Mutations in a minibinder against glutathione-specific gamma-glutamylcyclotransferase

Target, from Gammaproteobacteria: MRNSDTVWVFGYGSLMWRPDFKYLNSGQASINGWSRRFWQGSTDHRGVPGAPGRVVTLVETPDACCGGMAYEIDRKVAVKAFGELDRREIQGYQRQTVQIQMGNRAINDGVVYMAMENNSHYLGDCGLPDIAVQIAQAAGPSGSNWDYVRRLGEALRDLDIVDEHVFEVEVQVARLVRARYSERD

Starting binder: MKKVSIAPTIDPDGNPVVDLIWRYNPEYEKAVKKIAAKILKDFPNAKIEIFIEKDESGQKFIGLQVTFP

Computed backbone of the complex, before any changes:
């Protein structure tokens, strides 16, 4: 069996806890030269138009390593699961080819979806405290933006993946959601 | 058995307290210290505690407790 029958997809965001597709194989993986950052806006899942949330994208960082999950997917299943995203660049995410590291194995033609800086939903870095404020206030059809951050942090901890950026965001948002409860009661 | 989780609470003075807990790994001691330092840069009056515990099964954990005045 060759790459034409299957595709390996690297998940670094919601795919880490919700791979809503059938897959043949999966495992903890990483990609070198990329960092996970809450710099992409969300107006369709974790926010709404006019009040976007923040979700993760990848930013090129030569010395960094991004940990996540890799999934081996039948090509027909992958076309069905990702075909709309491939055709429409939904919320600014585009298909990129990356080398996926899985233990001692390298997958040279792996696929990842990342939101590049030139997309209309890209928010960039406004500083950790302000990112946390935005997340603490945002919600969309998939739930609160806090739920996204919490689930990502849990997935990373369950896999023993170190991501200081995500954990910093998680702490600062947790502070804000807890403080809001205290003010109400 | 202790979960690997975050636990936002409030201390007796009404200050927000956030606990973040990981399974112990020597690599995490450096990461936890870096997270603490970055939080103190943003919140210089925060109180930081880094601790190591074991659960009932003997599994080690490293934790970070942050109290925000």
């Amino acid at each position: 069996m060759r790459n034409s029958d299957t595709v390996w997809v690297f998940g670094y965001g919601s795919l880490m806890w919700r791979p809503d597709f059938k897959y043949l194989n999966s495992g903890q993986a990483s990609i070198n030269g990329w960092s996970r950052r809450f710099w992409q806006g969300s107006t369709d899942h974790r926010g709404v138009p006019g009040a976007p949330g923040r979700v993760v994208t990848l930013v090129e960082t030569p010395d960094a390593c991004c940990g996540g999950m890799a999934y081996e997917i039948d090509r027909k299943v992958a076309v069905k699961a990702f075909g709309e995203l491939d055709r429409r660049e939904i919320q600014g995410y585009q298909r990129q080819t990356v080398q996926i590291q899985m233990g001692n194995r390298a997958i040279n033609d792996g696929v990842v979806y990342m939101a590049m800086e030139n997309n209309s939903h890209y928010l960039g870095d406004c500083g950790l405290p302000d990112i946390a404020v935005q997340i603490a206030q945002a919600a969309g059809p998939s739930g609160s933006n806090w739920d996204y951050v919490r689930r990502l942090g849990e997935a990373l901890r369950d896999l023993d993946i170190v991501d200081e950026h995500v954990f910093e965001v998680e702490v600062q948002v947790a502070r804000l959601v807890r403080a809001r409860y205290s003010e109400r009661d | 058995m202790k979960k690997v989780s975050i636990a936002p609470t409030i201390d007796p003075d009404g200050n927000p307290v956030v606990d973040l807990i990981w399974r112990y790994n020597p690599e995490y001691e450096k990461a936890v210290k870096k997270i603490a330092a970055k939080i103190l840069k943003d919140f210089p009056n925060a109180k930081i505690e880094i601790f190591i515990e074991k659960d009932e099964s003997g599994q080690k954990f490293i934790g970070l407790q942050v109290t925000f005045p």

All structures and effects described here are computed predictions, and none has been confirmed by experiment.

1. p.Arg23Glu/p.Tyr28Leu. Binder Arg23 forms a salt bridge with target Asp160 and hydrogen-bonds to the backbone of Arg157 and Asp158; binder Tyr28 bonds to the target backbone at Asp160 and Ile161. If these mutations are introduced, binding is predicted to weaken sharply. No reliable complex emerges. Neither new side chain can donate those bonds, and glutamate probably repels the acidic patch. The starting binder remains the parent.

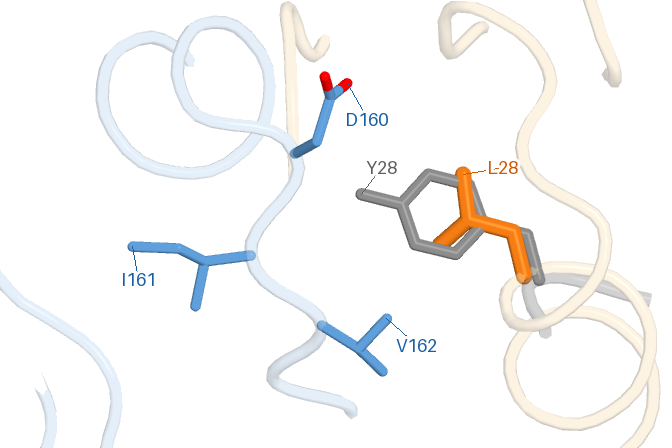
p.Tyr28Leu overlaid on the parent's pose near target Asp160, Ile161 and Val162, with the old side chain gray, the new one orange and target residues blue. Dashes in these pictures mark polar contacts in a single prediction; the discussion ignores those that don't recur across predictions.

2. p.Ile6Met/p.Phe68Lys. Binder Ile6 rests against target Trp146, Glu170 and Ala174, and binder Phe68 against target Val171 and Arg175. For this variant, predicted binding deteriorates greatly. Its placement is uncertain. Lysine may suit Val171 and the positive Arg175 poorly, though methionine could also contribute.

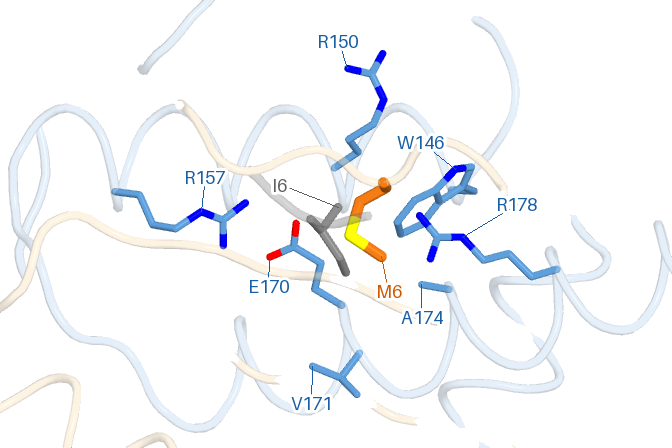
p.Ile6Met among target residues including Trp146, Glu170 and Ala174.

3. p.Glu27Lys/p.Lys38Arg. Binder Glu27 has no stable target contact, while binder Lys38 pairs with target Glu168. The binder bearing these mutations is predicted to engage the target more tightly than the parent does. Arg38 keeps the salt bridge, and Lys27 reaches target Asp160 and Val162, bonding to the Asp160 backbone. Trading a negative charge for a positive one plausibly suits this acidic loop, although neither mutation is tested alone. This variant becomes the parent.

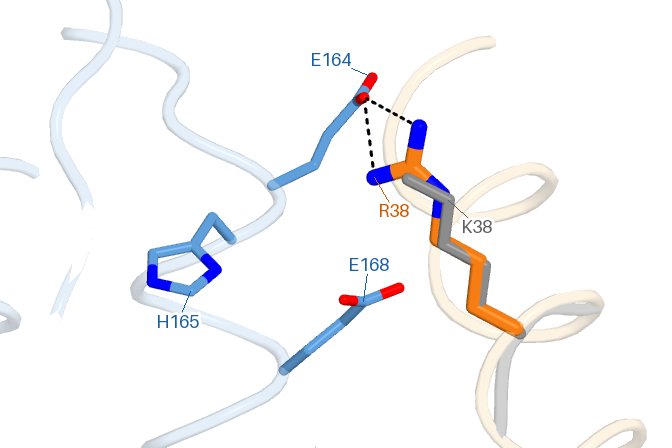
p.Lys38Arg beside target Glu164, His165 and Glu168.

4. p.Ile6Leu/p.Trp22Ala. Binder Ile6 touches target Trp146, Glu170 and Ala174; binder Trp22 covers target Arg157 and Phe167. With these mutations, binding is expected to weaken markedly. Leu6 makes no lasting contact, and Ala22 retains Arg157 but loses Phe167. Reduced packing at either or both strand positions is the likely cost.

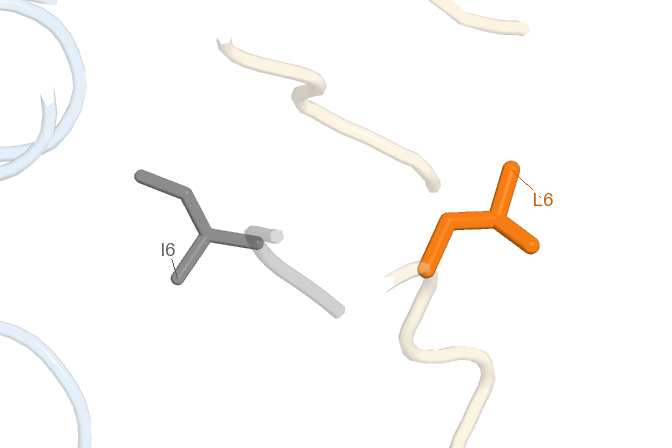
p.Ile6Leu, with the parent overlaid on the new pose and no target residue near enough to draw.

5. p.Leu20Asp/p.Ala31Val. Binder Leu20 sits against target Arg157, Phe167 and Val171, while binder Ala31 grazes target Val162 and Glu164. Predicted binding deteriorates severely for this variant. Asp20 gains a salt bridge to target Arg157 but loses Phe167 and approaches the like-charged Glu170. Val31 meets target Val162, and binder Arg23 loses its bridge to target Asp160. The new ion pair probably cannot repay placing a charge on a largely hydrophobic patch.

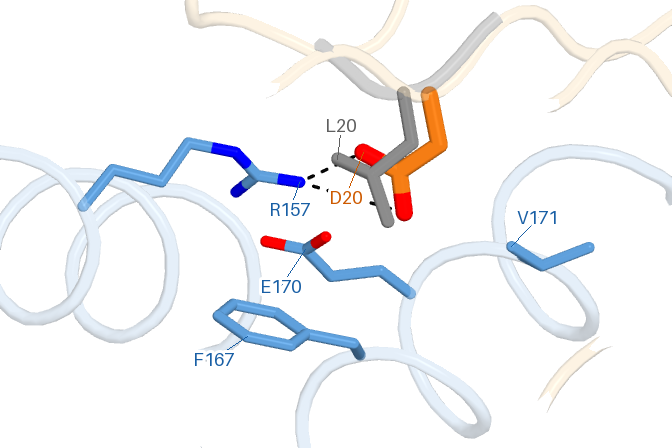
p.Leu20Asp with target Arg157, Phe167, Glu170 and Val171.

6. p.Thr9Trp/p.Trp22Tyr. Binder Thr9 only brushes target Arg178, and binder Trp22 lies on target Arg157 and Phe167. The mutated binder is predicted to engage the target less tightly than the parent does. Trp9 adds little, Tyr22 keeps the same partners, and binder Arg23 loses its bond to the target's Asp158 backbone. The smaller ring may cover the site less well, but the contacts do not settle the cause.

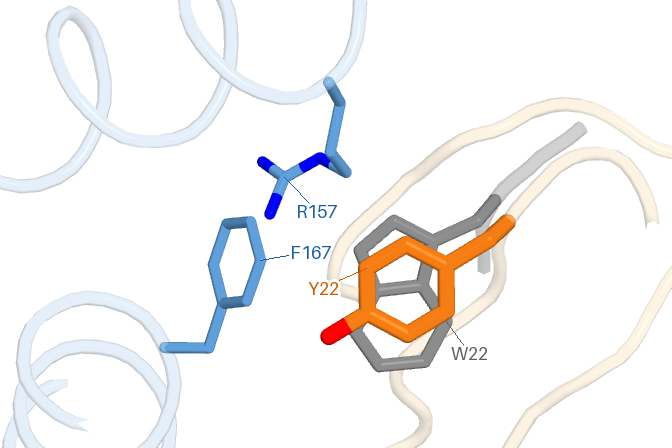
p.Trp22Tyr against target Arg157 and Phe167.

7. p.Ile6Leu/p.Phe68His. Binder Ile6 contacts target Trp146, Glu170 and Ala174, and binder Phe68 contacts target Val171 and Arg175. If both are replaced, modelled binding weakens greatly. Leu6 again lacks a stable partner. His68 hydrogen-bonds to target Arg175 but gives up Val171, and binder Pro8 and Ile10 leave target Arg178. The new polar bond apparently does not offset the lost packing.

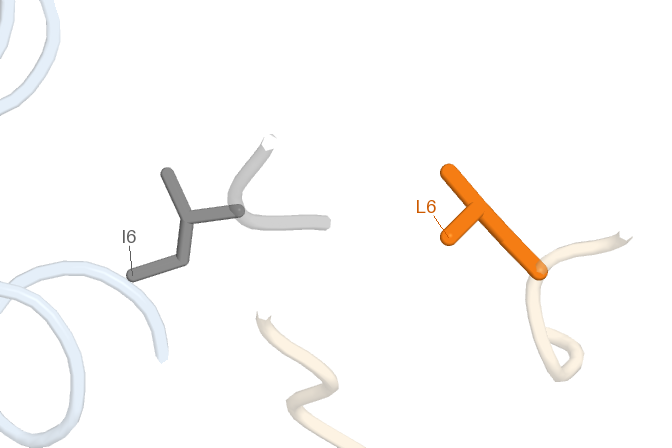
p.Ile6Leu, with the parent superposed on the variant's pose and no target residue within drawing range.

8. p.Ala31Leu/p.Asp42Lys. Binder Ala31 lightly touches target Val162 and Glu164; binder Asp42 rests on target Pro129 and hydrogen-bonds to Gln172. For this variant, computed binding deteriorates sharply. No dependable pose is found. Leucine may crowd the helix against the target, consistent with the valine in variant 5, or lysine may fail to replace the aspartate's bond.

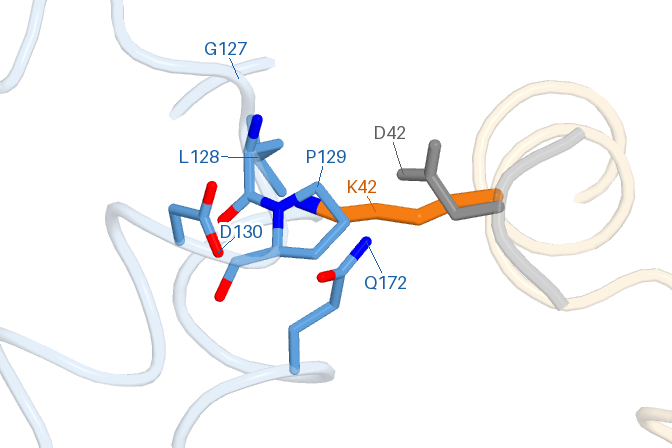
p.Asp42Lys overlaid on the parent's pose near target Pro129, Asp130 and Gln172.

9. p.Lys34Tyr/p.Arg38Asn. Binder Lys34 and Arg38 form salt bridges with target Glu164 and Glu168, respectively. The binder bearing these mutations is predicted to engage the target about as tightly as the parent does. Tyr34 still lies against Glu164, and Asn38 hydrogen-bonds to Glu168. Packing and neutral hydrogen bonding seem able to stand in for these ion pairs. The parent is kept.

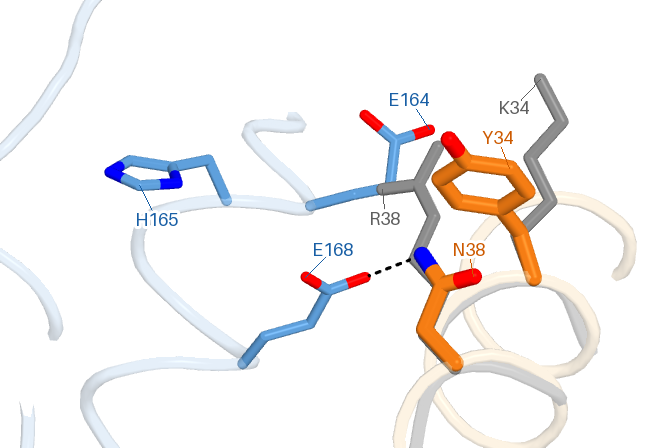
p.Lys34Tyr/p.Arg38Asn facing target Glu164, His165 and Glu168.

10. p.Ile10Leu/p.Tyr28Met. Binder Ile10 touches target Arg178, while binder Tyr28 now hydrogen-bonds to target Asp160 and rests on Val162. If these mutations are introduced, binding is predicted to improve. Leu10 reaches target Ser182, and Met28 lies along target Asp160 and Val162. Binder Pro16 gains target Ala179 and binder Val17 a backbone bond to target Arg178, although binder Ile6 loses its contacts. Flexible methionine may fit the loop well, or the shifted strands may help. The tyrosine hydroxyl appears dispensable, which points toward Glu23 as the problem in variant 1. This variant becomes the parent.

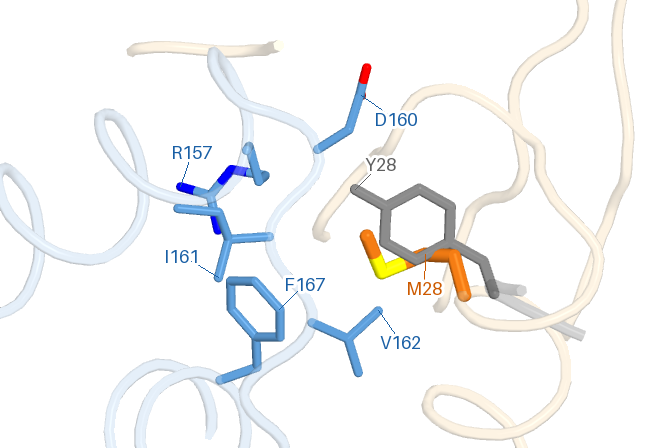
p.Tyr28Met near target Asp160, Ile161, Val162 and Phe167.

11. p.Asn25Ser/p.Lys34Arg. Binder Asn25, in a loop, has no steady target partner, and binder Lys34 pairs with target Glu164. For this variant, predicted binding persists essentially unchanged. Ser25 stays out of contact and Arg34 preserves the salt bridge, so the two basic side chains seem interchangeable here. The parent stands.

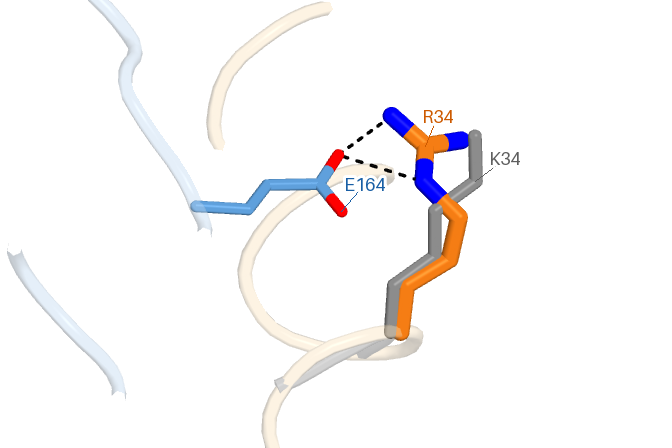
p.Lys34Arg beside target Glu164.

12. p.Val4Asn/p.Lys34Arg. Binder Val4 makes no consistent contact in this parent, while binder Lys34 bridges to target Glu164. The mutated binder is expected to engage the target about as tightly as the parent does. Asn4 finds no partner and Arg34 again keeps the ion pair, which probably explains the lack of change. Neither mutation is carried forward.

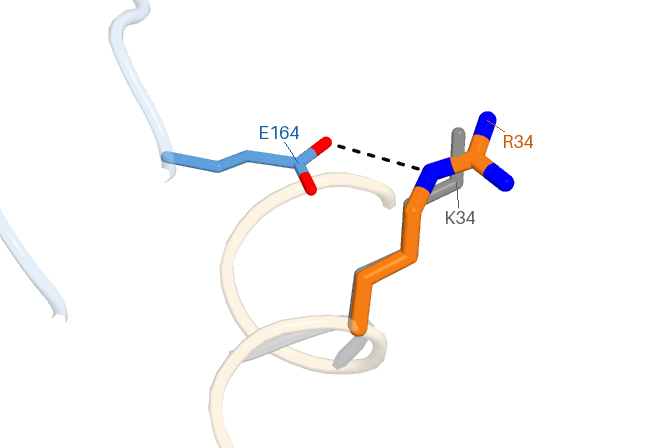
p.Lys34Arg with target Glu164.

13. p.Val17Phe/p.Val18Thr. Binder Val17 makes a backbone hydrogen bond to target Arg178, and binder Val18 nestles against target Val171, Ala174 and Arg175. With these mutations, binding is predicted to weaken substantially. The backbone bond disappears, both new residues merely skim the target, and binder Asp42 loses its bond to target Gln172. Threonine resembles valine in shape, so its polarity may be at fault, though the bulky Phe17 could also displace the strand.

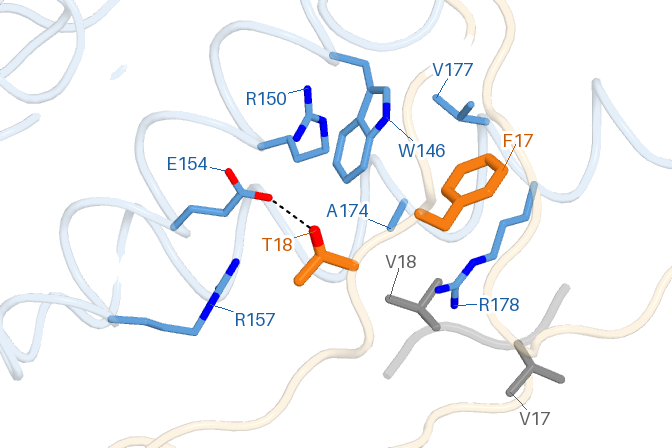
p.Val17Phe/p.Val18Thr, with the parent overlaid on the new pose, near target residues including Ala174, Val177 and Arg178.

14. p.Leu10Ile/p.Ile39Phe. Binder Leu10 touches target Ser182, and binder Ile39 touches target Val171. For this variant, modelled binding deteriorates greatly. Ile10 contacts target Arg178 and Ser182, and Phe39 spans target Val171 and Gln172, but binder Phe68 loses Val171. Earlier parents tolerate Ile10, so suspicion falls on the larger ring at 39, which may disturb neighboring packing.

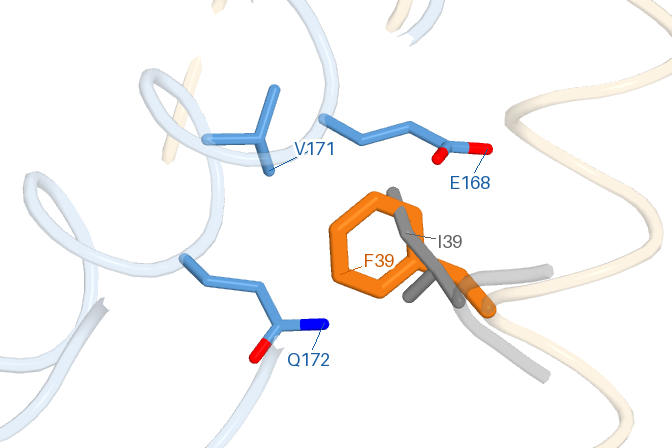
p.Ile39Phe against target Glu168, Val171 and Gln172.

15. p.Val18Trp/p.Arg38Ala. Binder Val18 fits against target Val171, Ala174 and Arg175, and binder Arg38 leans on target Glu168. The binder bearing these mutations is predicted to engage the target far less tightly than the parent does. It has no well-defined placement. Tryptophan probably overfills the valine's site. Position 38 accepts asparagine in variant 9, but shortening it to alanine may still add to the loss.

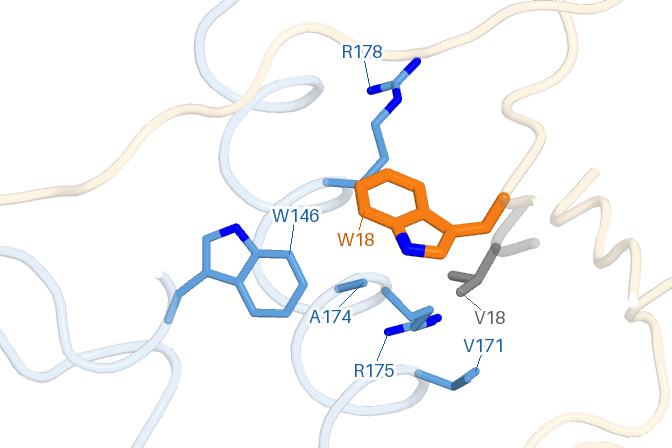
p.Val18Trp among target Trp146, Val171, Ala174, Arg175 and Arg178.

16. p.Thr9Ser/p.Pro16Val. Binder Thr9 grazes target Arg178, and binder Pro16 rests on target Arg178 and Ala179. If these mutations are introduced, predicted binding improves. Ser9 stays marginal, while Val16 extends its packing to target Arg175. Binder Ile6 gains target Arg157 and Glu170, and binder Pro8 gains target Ala174, although binder Val17 loses its backbone bond. Valine favors strands and may seat the sheet better, but serine's share is unresolved. Both mutations are kept.

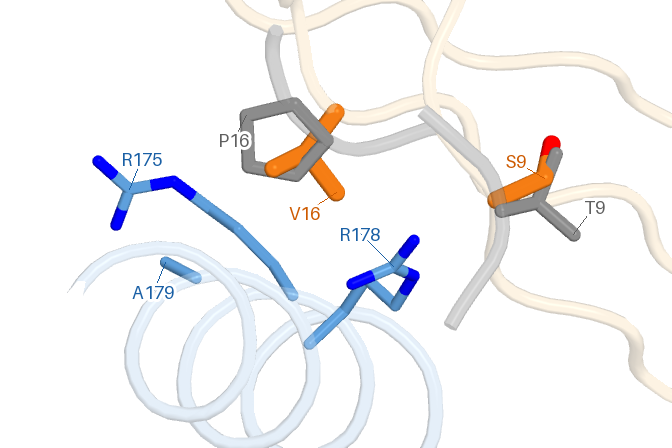
p.Thr9Ser/p.Pro16Val beside target Arg175, Arg178 and Ala179.

The best design is variant 16, carrying p.Thr9Ser/p.Ile10Leu/p.Pro16Val/p.Glu27Lys/p.Tyr28Met/p.Lys38Arg. Its interface is confidently modelled, and it is predicted to bind far better than the starting binder.

Final sequence: MKKVSIAPSLDPDGNVVVDLIWRYNPKMEKAVKKIAARILKDFPNAKIEIFIEKDESGQKFIGLQVTFP

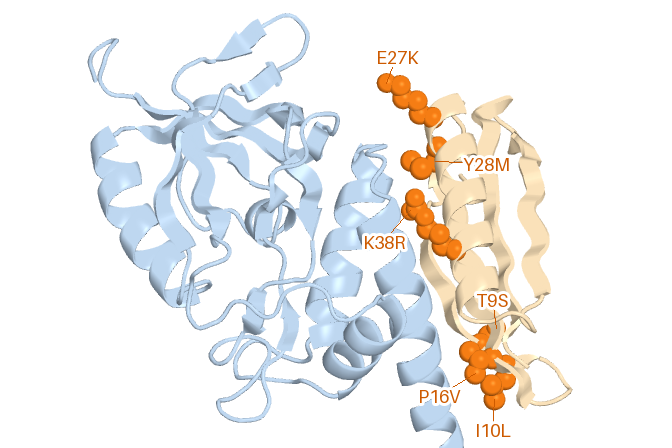
The final complex, with the target pale blue, the binder pale orange and side chains that differ from the start as orange spheres.

The predictions favor close nonpolar packing along the target helix from Phe167 to Ala179. The binder supplies it with aliphatic side chains at Ile6, Val16, Val18, Leu20 and Ile39, and aromatic rings at Trp22, Phe43 and Phe68. At the target's acidic Asp160 loop, they favor binder Arg23 for charge and backbone bonding, with Lys27 nearby and Met28 for packing. Binder positions 34 and 38, facing target Glu164 and Glu168, accept basic or some neutral polar side chains, while binder Asp42 bonds to target Gln172.

Because mutations come in pairs, individual blame remains an inference. The predictions nonetheless argue against acids at binder positions 20 and 23, lysine at 42, polar replacements at 18 and 68, added bulk at 18, 31 and 39, and exchanging Ile6 or shrinking Trp22.